Interviewer: The target is an NHL repeat-containing protein from Rotaria sp. Silwood1, possibly a single domain of it: MDENGSLYITDGGKNEVRRYRRGESQGTVVAGGNGYGNRLDQLSYPRYVFVDRDHSVYVSDEGNHRVMKWMEGAKQGIVVAGGQGQGNDLTQLSYPLGVVVDQLGTVYVADRGNNRIMRWPKGATQGSVIVGGNGK
The starting binder is a nanobody: QVQLVESGGGLVQPRGSLRLSCAASGFIFSILYVSWYRQAPGKEREMVSTIRIGNGDTNYSDSVKGRFTISRDNAKNTVYLHMNSLKPEDTAVYYCNASTREEQPWGQGTQVTVSS

In silico complex, binder last:
């Protein structure tokens, strides 16, 4: 829910995130909504959403092993974490779930398939493991 | 930052072929995806094709599958759109778009016109 009382809901079946403003019965697609797939305008089983103060939507795109940022009004997302295939390299994620973003744009993601939490500074080419990891 | 320059547009007859180029410069190691979009007069900009730089995976819109091919030349930092079997419906300004983890810069566009 954002500061205006809008609710953001992931829909894994439709592979989209919808925003519902106060009093609306119909939401607006704010991320995905172009079918199941791995294009930058698609999502695959989106799981969690975080909304920043600029109304950018960060979504854990579980099936594509990436975290995406969709700016308000954008027609496609930016891959801000992972997205280099499923795996445990520092450029990769495996079945990402929970996501939070700080005021600097740093992404913290629960990299569930690798049993780790990763930190991805804004624009970083790879993340770092802050909890868990290989052999843990 | 990343800069993109498209070239190769022009006037072509139906069923003809054309190759568009998207030359990248600047911080090219940050580029994860390069896409071609197009915008016909009075229409919204629509995705045509995408290539994932890391592994070469490609995607195409249904309207161009089997006719268009996206490819890359790493030595020249250039992505191509090979357009075959062109139709009047393919007439549009074609834009190159790169996606990094921070920004998605656009090129200036190149006009493709398929005459009747």
């Amino acid at each position: 829910m954002d500061e205006n009382g809008s609710l953001y809901i992931t829909d894994g079946g439709k592979n989209e995130v919808r925003r519902y403003r106060r009093g609306e019965s119909q939401g607006t697609v704010v991320a995905g909504g172009n079918g199941y797939g791995n294009r930058l305008d698609q999502l695959s089983y989106p799981r969690y959403v975080f909304v920043d103060r600029d109304h950018s939507v960060y979504v854990s795109d579980e099936g594509n092993h990436r975290v995406m940022k969709w700016m308000e009004g954008a027609k496609q997302g930016i891959v801000v974490a992972g997205g280099q295939g499923q795996g445990n390299d520092l450029t990769q994620l495996s079945y990402p779930l929970g996501v939070v973003v700080d005021q600097l744009g740093t992404v913290y993601v629960a990299d569930r398939g690798n049993n780790r939490i990763m930190r991805w500074p804004k624009g970083a080419t790879q993340g770092s493991v802050i909890v868990g990891g290989n052999g843990k | 930052q990343v800069q993109l320059v498209e070239s190769g547009g022009g006037l072509v007859q139906p069923r003809g072929s054309l190759r568009l180029s998207c030359a990248a410069s600047g911080f090219i190691f940050s580029i994860l995806y390069v896409s071609w979009y197009r915008q016909a007069p009075g229409k919204e900009r629509e995705m045509v094709s995408t290539i994932r730089i890391g592994n070469g995976d490609t995607n195409y819109s249904d309207s161009v599958k089997g006719r268009f091919t996206i490819s890359r030349d790493n030595a020249k930092n250039t992505v191509y759109l090979h357009m075959n079997s062109l139709k009047p419906e393919d007439t549009a300004v074609y834009y190159c778009n790169a996606s990094t983890r921070e920004e998605q810069p656009w090129g200036q566009g190149t006009q493709v016109t398929v005459s009747s």
How does it sit?

Designer: Structures and binding effects here are all predictions, with nothing made or measured. Numbering runs sequentially along each chain, not by an antibody scheme. In CDR3, R101 lies against target A81, W120 and G123, E102 meets K122 and G123, and N97 and Q104 hydrogen-bond to Q76. CDR1's Y33 rests on target L40 and V79, while CDR2's R52 reaches Q84 and N59 bonds to N38. From the framework, Y37 bonds to target Q76, M47 touches R39, and E44 forms a salt bridge with K75.

Interviewer: Is R52L+E102I predicted to be the better binder?

Designer: Yes, predicted better, so it becomes the parent, the design to beat. L52 gives up arginine's hydrogen bonds to the target's G83 and Q84 backbone but stays against Q84, and binder Y33 now bonds to G83. I102 only grazes target K122 and G123. Less charge to strip of water may help, though neither mutation can be credited alone.

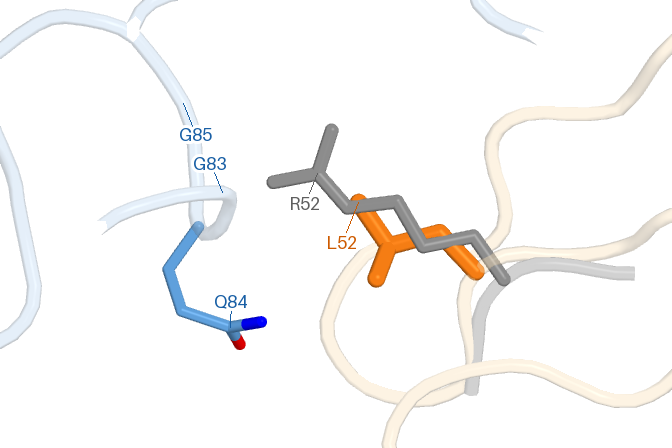
R52L beside target G83, Q84 and G85, with the old side chain gray, the new one orange and target residues blue. The close-ups each come from a single predicted structure, whose polar contacts are dashed; the text counts only contacts that most of the models share.

Interviewer: Following T100L+R101N+Q104I, how does binding compare with the parent's?

Designer: It is predicted to be far worse, with no reliable placement on the target. R101 was bonding to the backbone of target V79, G82 and A124, a reach asparagine probably lacks. Isoleucine cannot make Q104's bonds to target Q76 and G77. T100 had little contact to lose.

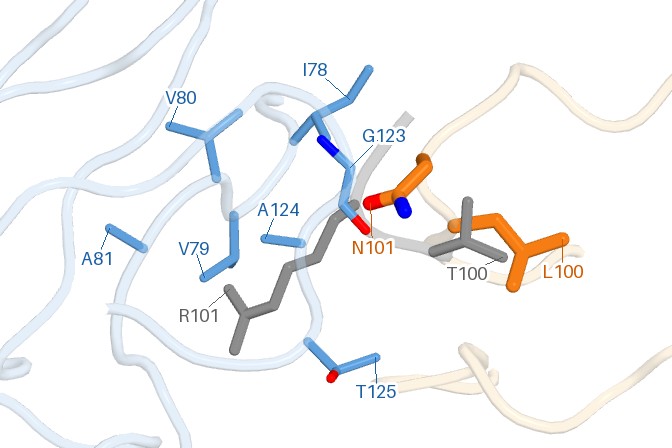
R101N and T100L overlaid on the parent's pose, near target I78 to A81 and G123 to T125.

Interviewer: Would Y33K lose grip on the target?

Designer: Yes, the predicted grip loosens greatly, and the binding position becomes uncertain. Tyrosine covered target L40 and V79 and bonded to the G83 backbone. Lysine likely suits that greasy patch poorly and brings positive charge near target R66.

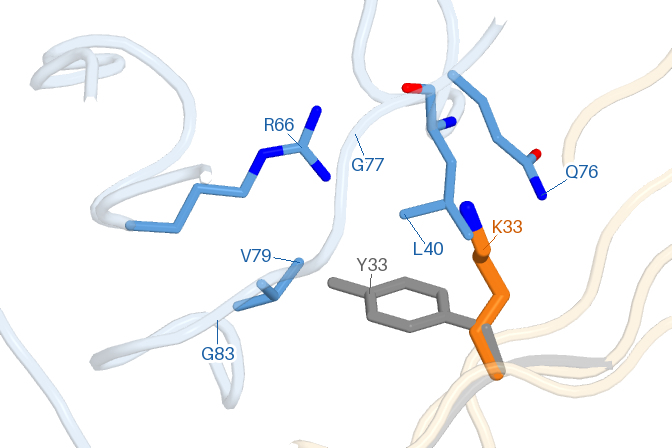
Y33K overlaid on the parent's pose, with target L40, R66, V79 and G83.

Interviewer: Does S99M+R101S+Q104V gain affinity?

Designer: No, predicted affinity falls sharply, and no convincing complex forms. Serine is too short to replace R101 against target W120, and valine cannot hydrogen-bond as Q104 did. Methionine also adds bulk where S99 just brushed target L40. The blame cannot be divided.

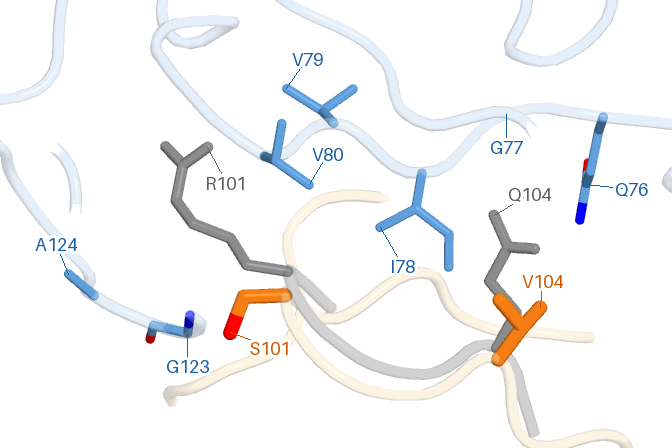
R101S and Q104V overlaid on the parent's pose, near target Q76 to V80, G123 and A124.

Interviewer: Can I order Y33I+N59I+N97S without worrying about losing binding?

Designer: No, expect a steep drop, with the docking left in doubt. Isoleucines cannot supply Y33's bond to target G83 or N59's to N38, and serine may fall short of Q76, which N97 reached. Greasiness seems a poor substitute for these polar links.

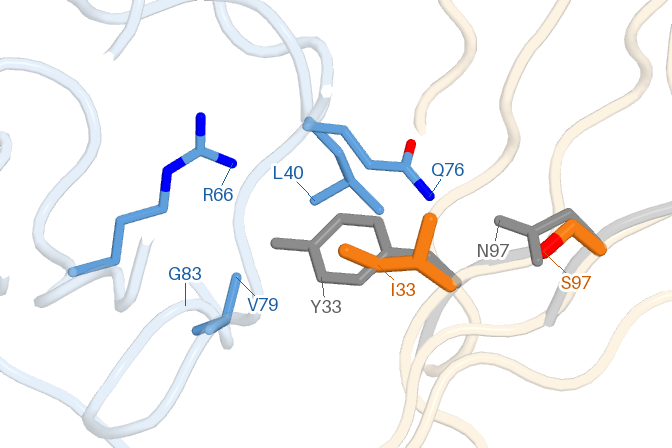
Y33I and N97S overlaid on the parent's pose, with target L40, R66, Q76 and V79.

Interviewer: Would N97K+I102Y hold the target more firmly?

Designer: No, far less firmly in the prediction, which settles on no clear arrangement. Lysine may be too long for N97's bond to target Q76, or tyrosine may crowd the K122 loop that I102 skimmed.

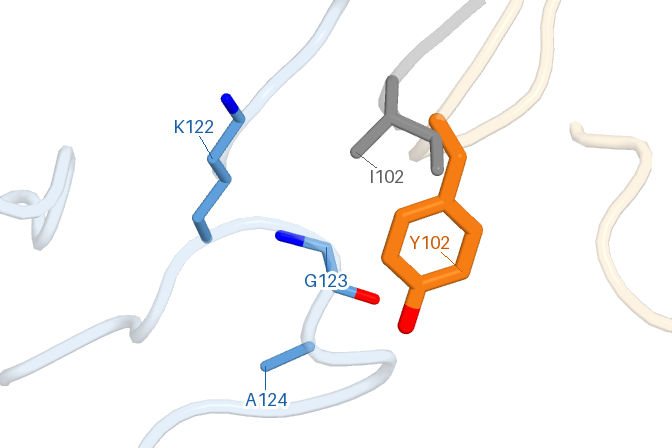
I102Y overlaid on the parent's pose, beside target K122, G123 and A124.

Interviewer: Is T100D+I102N predicted to bind better?

Designer: No, predicted worse. Both positions keep their faint contacts, including those with target I78, but binder R101 loses its bond to the V79 backbone. More polar side chains may sit less comfortably beside this hydrophobic strand.

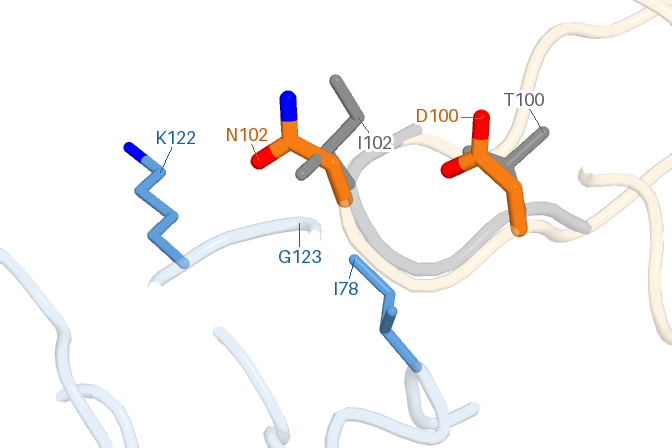
I102N and T100D near target I78, K122 and G123.

Interviewer: How does L52I compare with the parent?

Designer: Predicted binding is comparable, so leucine stays. The side chain trades target Q84 for N38, while binder L32 and the G54 backbone pick up Q84, and Y33 bonds to target R66. The rearrangement apparently evens out.

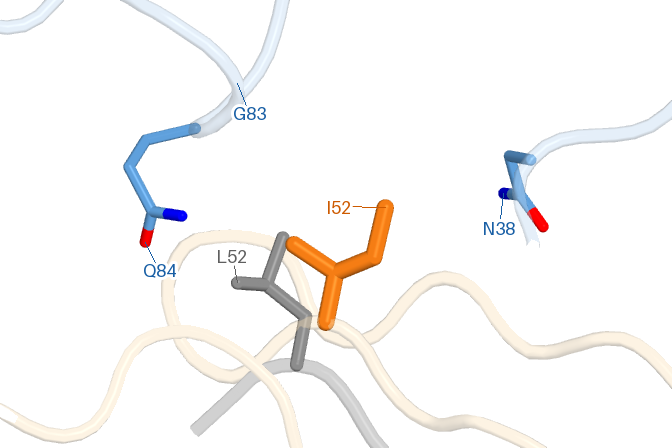
L52I with target N38, G83 and Q84.

Interviewer: Would L52R+I102A+E103D loosen the grip?

Designer: Yes, it is predicted to loosen. The restored arginine bonds to the target's G83 backbone, while binder Y33 loses both that bond and its contact with V79, so the two may compete. Binder N59 also lets go of target N38. A102 and D103 touch only lightly, but could share the blame.

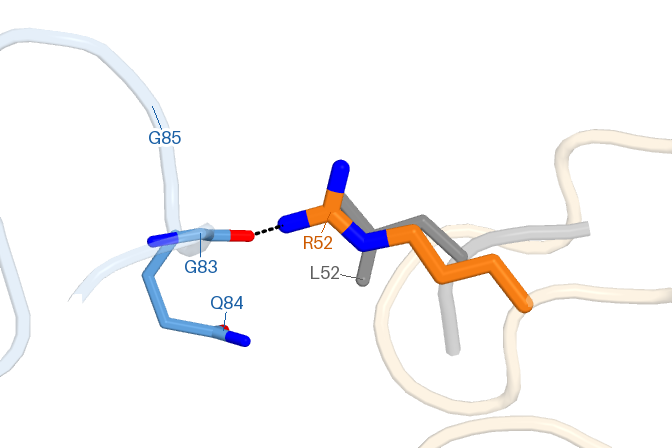
L52R beside target G83, Q84 and G85.

Interviewer: Is Y33F+L52P+R101K a gain in affinity?

Designer: No, it brings a large predicted loss and no dependable binding geometry. Phenylalanine lacks the hydroxyl for bonding to target G83, and proline may distort CDR2 beside Q84. Lysine keeps R101's charge but lacks the flat guanidinium group that can bridge backbone oxygens. Any of these could be responsible.

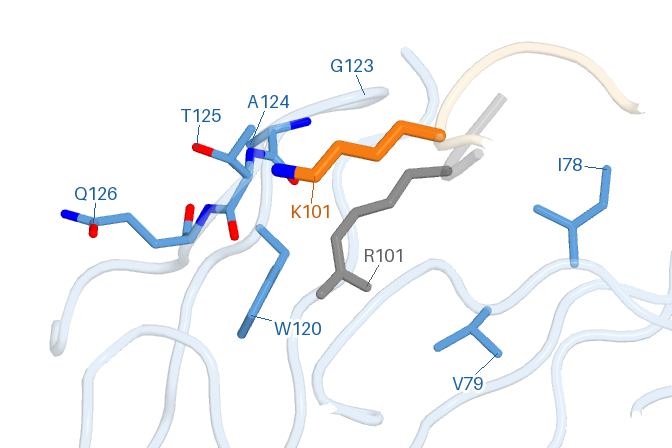
R101K overlaid on the parent's pose, with target V79, W120, G123 and A124.

Interviewer: Can I order G54Y without risking binding?

Designer: Going by the prediction, yes: binding should improve, and this is the new parent. Glycine made no lasting contact, whereas tyrosine lies against target Q84 and G85 and bonds to the G85 backbone. Binder L32 gains target V79, and Y33 switches its bond from G83 to R66. The added surface seems to outweigh R101 losing its V79 bond and A81 contact.

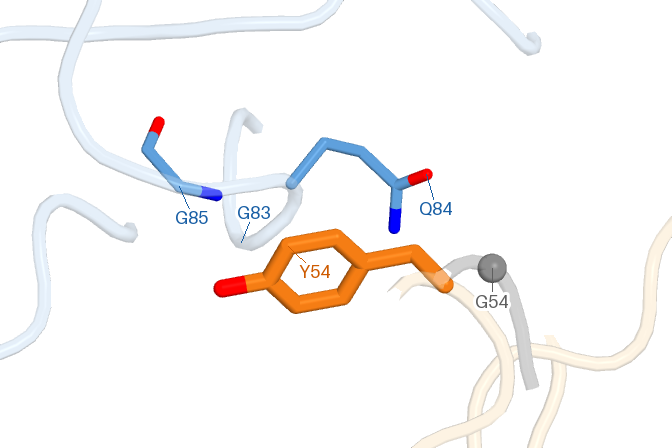
G54Y next to target G83, Q84 and G85.

Interviewer: Would I28T+V34M+E103D hold on more firmly?

Designer: Yes, more firmly by prediction, and all three carry forward. None of these positions touches the target consistently before or after, so the contacts don't explain the gain. An effect on loop shape is only a guess.

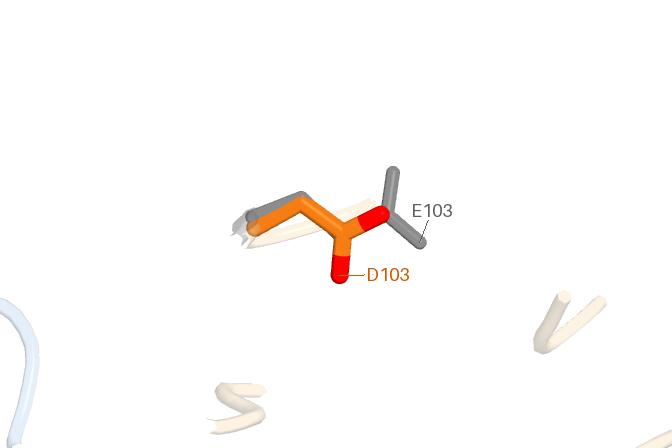
E103D, with no target residue close enough to be drawn.

Interviewer: Is L32D+D57P+R101E predicted to be the better binder?

Designer: No, predicted far worse, with no trustworthy fit. Aspartate puts charge where L32 met target V79, and proline removes D57's bond to N38. Glutamate cannot donate R101's hydrogen bonds to the target's G82 and A124 backbone.

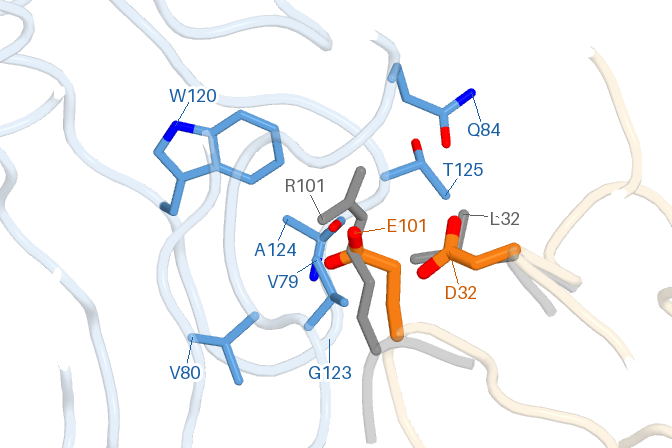
R101E and L32D overlaid on the parent's pose, with target V79, W120, G123 and A124.

Interviewer: And how does binding compare following Y33R+Y54W+R101Y?

Designer: It is far weaker in the prediction, and the placement is unresolved. Y33 touched target L40 and bonded to N38 and R66, and an arginine there would probably repel R66. Tyrosine is unlikely to reproduce R101's backbone bonds. In that company, tryptophan's fit against target Q84 and G85 cannot be judged.

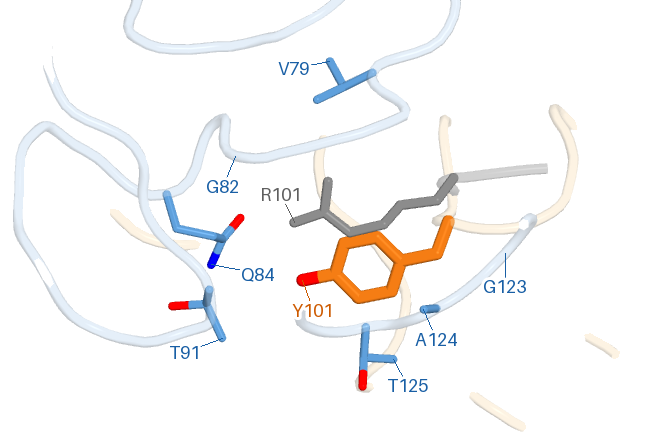
R101Y overlaid on the parent's pose, near target V79, G82, G123 and A124.

Interviewer: Would Y54I lose grip?

Designer: Yes, the predicted loss is large. Isoleucine still touches target Q84 but gives up both the contact and the bond with G85. Binder Y33 loses its bond to the N38 backbone, though R101 regains A81. A short, branched side chain apparently cannot cover this loop as tyrosine does.

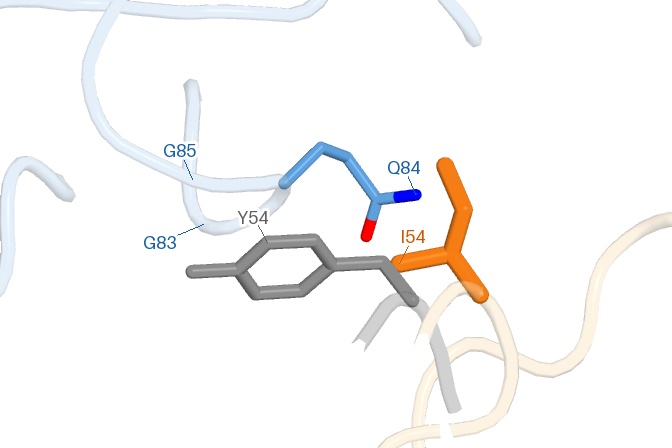
Y54I beside target G83, Q84 and G85.

Interviewer: Which design comes out best?

Designer: The one with I28T+V34M+R52L+G54Y+E102I+E103D. It is predicted to bind far better than the start, with moderate confidence in its interface: QVQLVESGGGLVQPRGSLRLSCAASGFTFSILYMSWYRQAPGKEREMVSTILIYNGDTNYSDSVKGRFTISRDNAKNTVYLHMNSLKPEDTAVYYCNASTRIDQPWGQGTQVTVSS

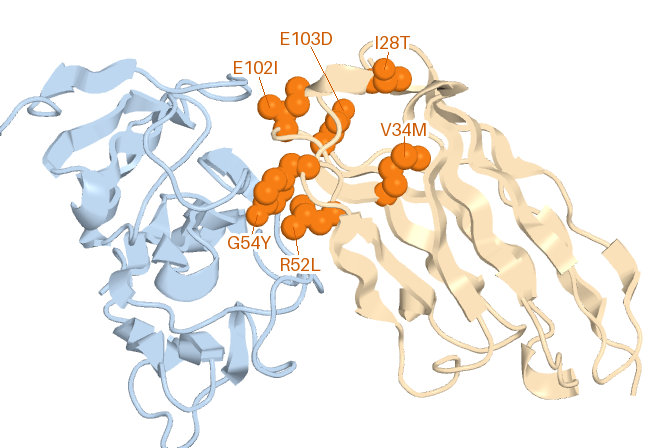
The final complex, with the target pale blue, the binder pale orange and side chains that differ from the start as orange spheres.

Interviewer: So what does this target want from a binder?

Designer: The predictions favor tyrosine at binder positions 33 and 54, where single mutations give the clearest evidence. Y33 combines a ring against target L40 with bonds to N38 and R66, and Y54 covers Q84 and G85. They also favor arginine at 101, lying against target W120 and bonding to the G82 and A124 backbone. Every design replacing it fares far worse, though always with other mutations present.

Around these, the favored design keeps polar partners: Y37 and Q104 for target Q76, D57 and N59 for N38, and E44 for K75. Binder M47 and T50 rest against target R39. Leucine or isoleucine suits position 52, and hydrophobic L32 and I102 meet target V79 and K122. The predictions argue against positive charge at 33, isoleucine at 54, and combinations that trade the hydrogen-bonding side chains for greasy ones.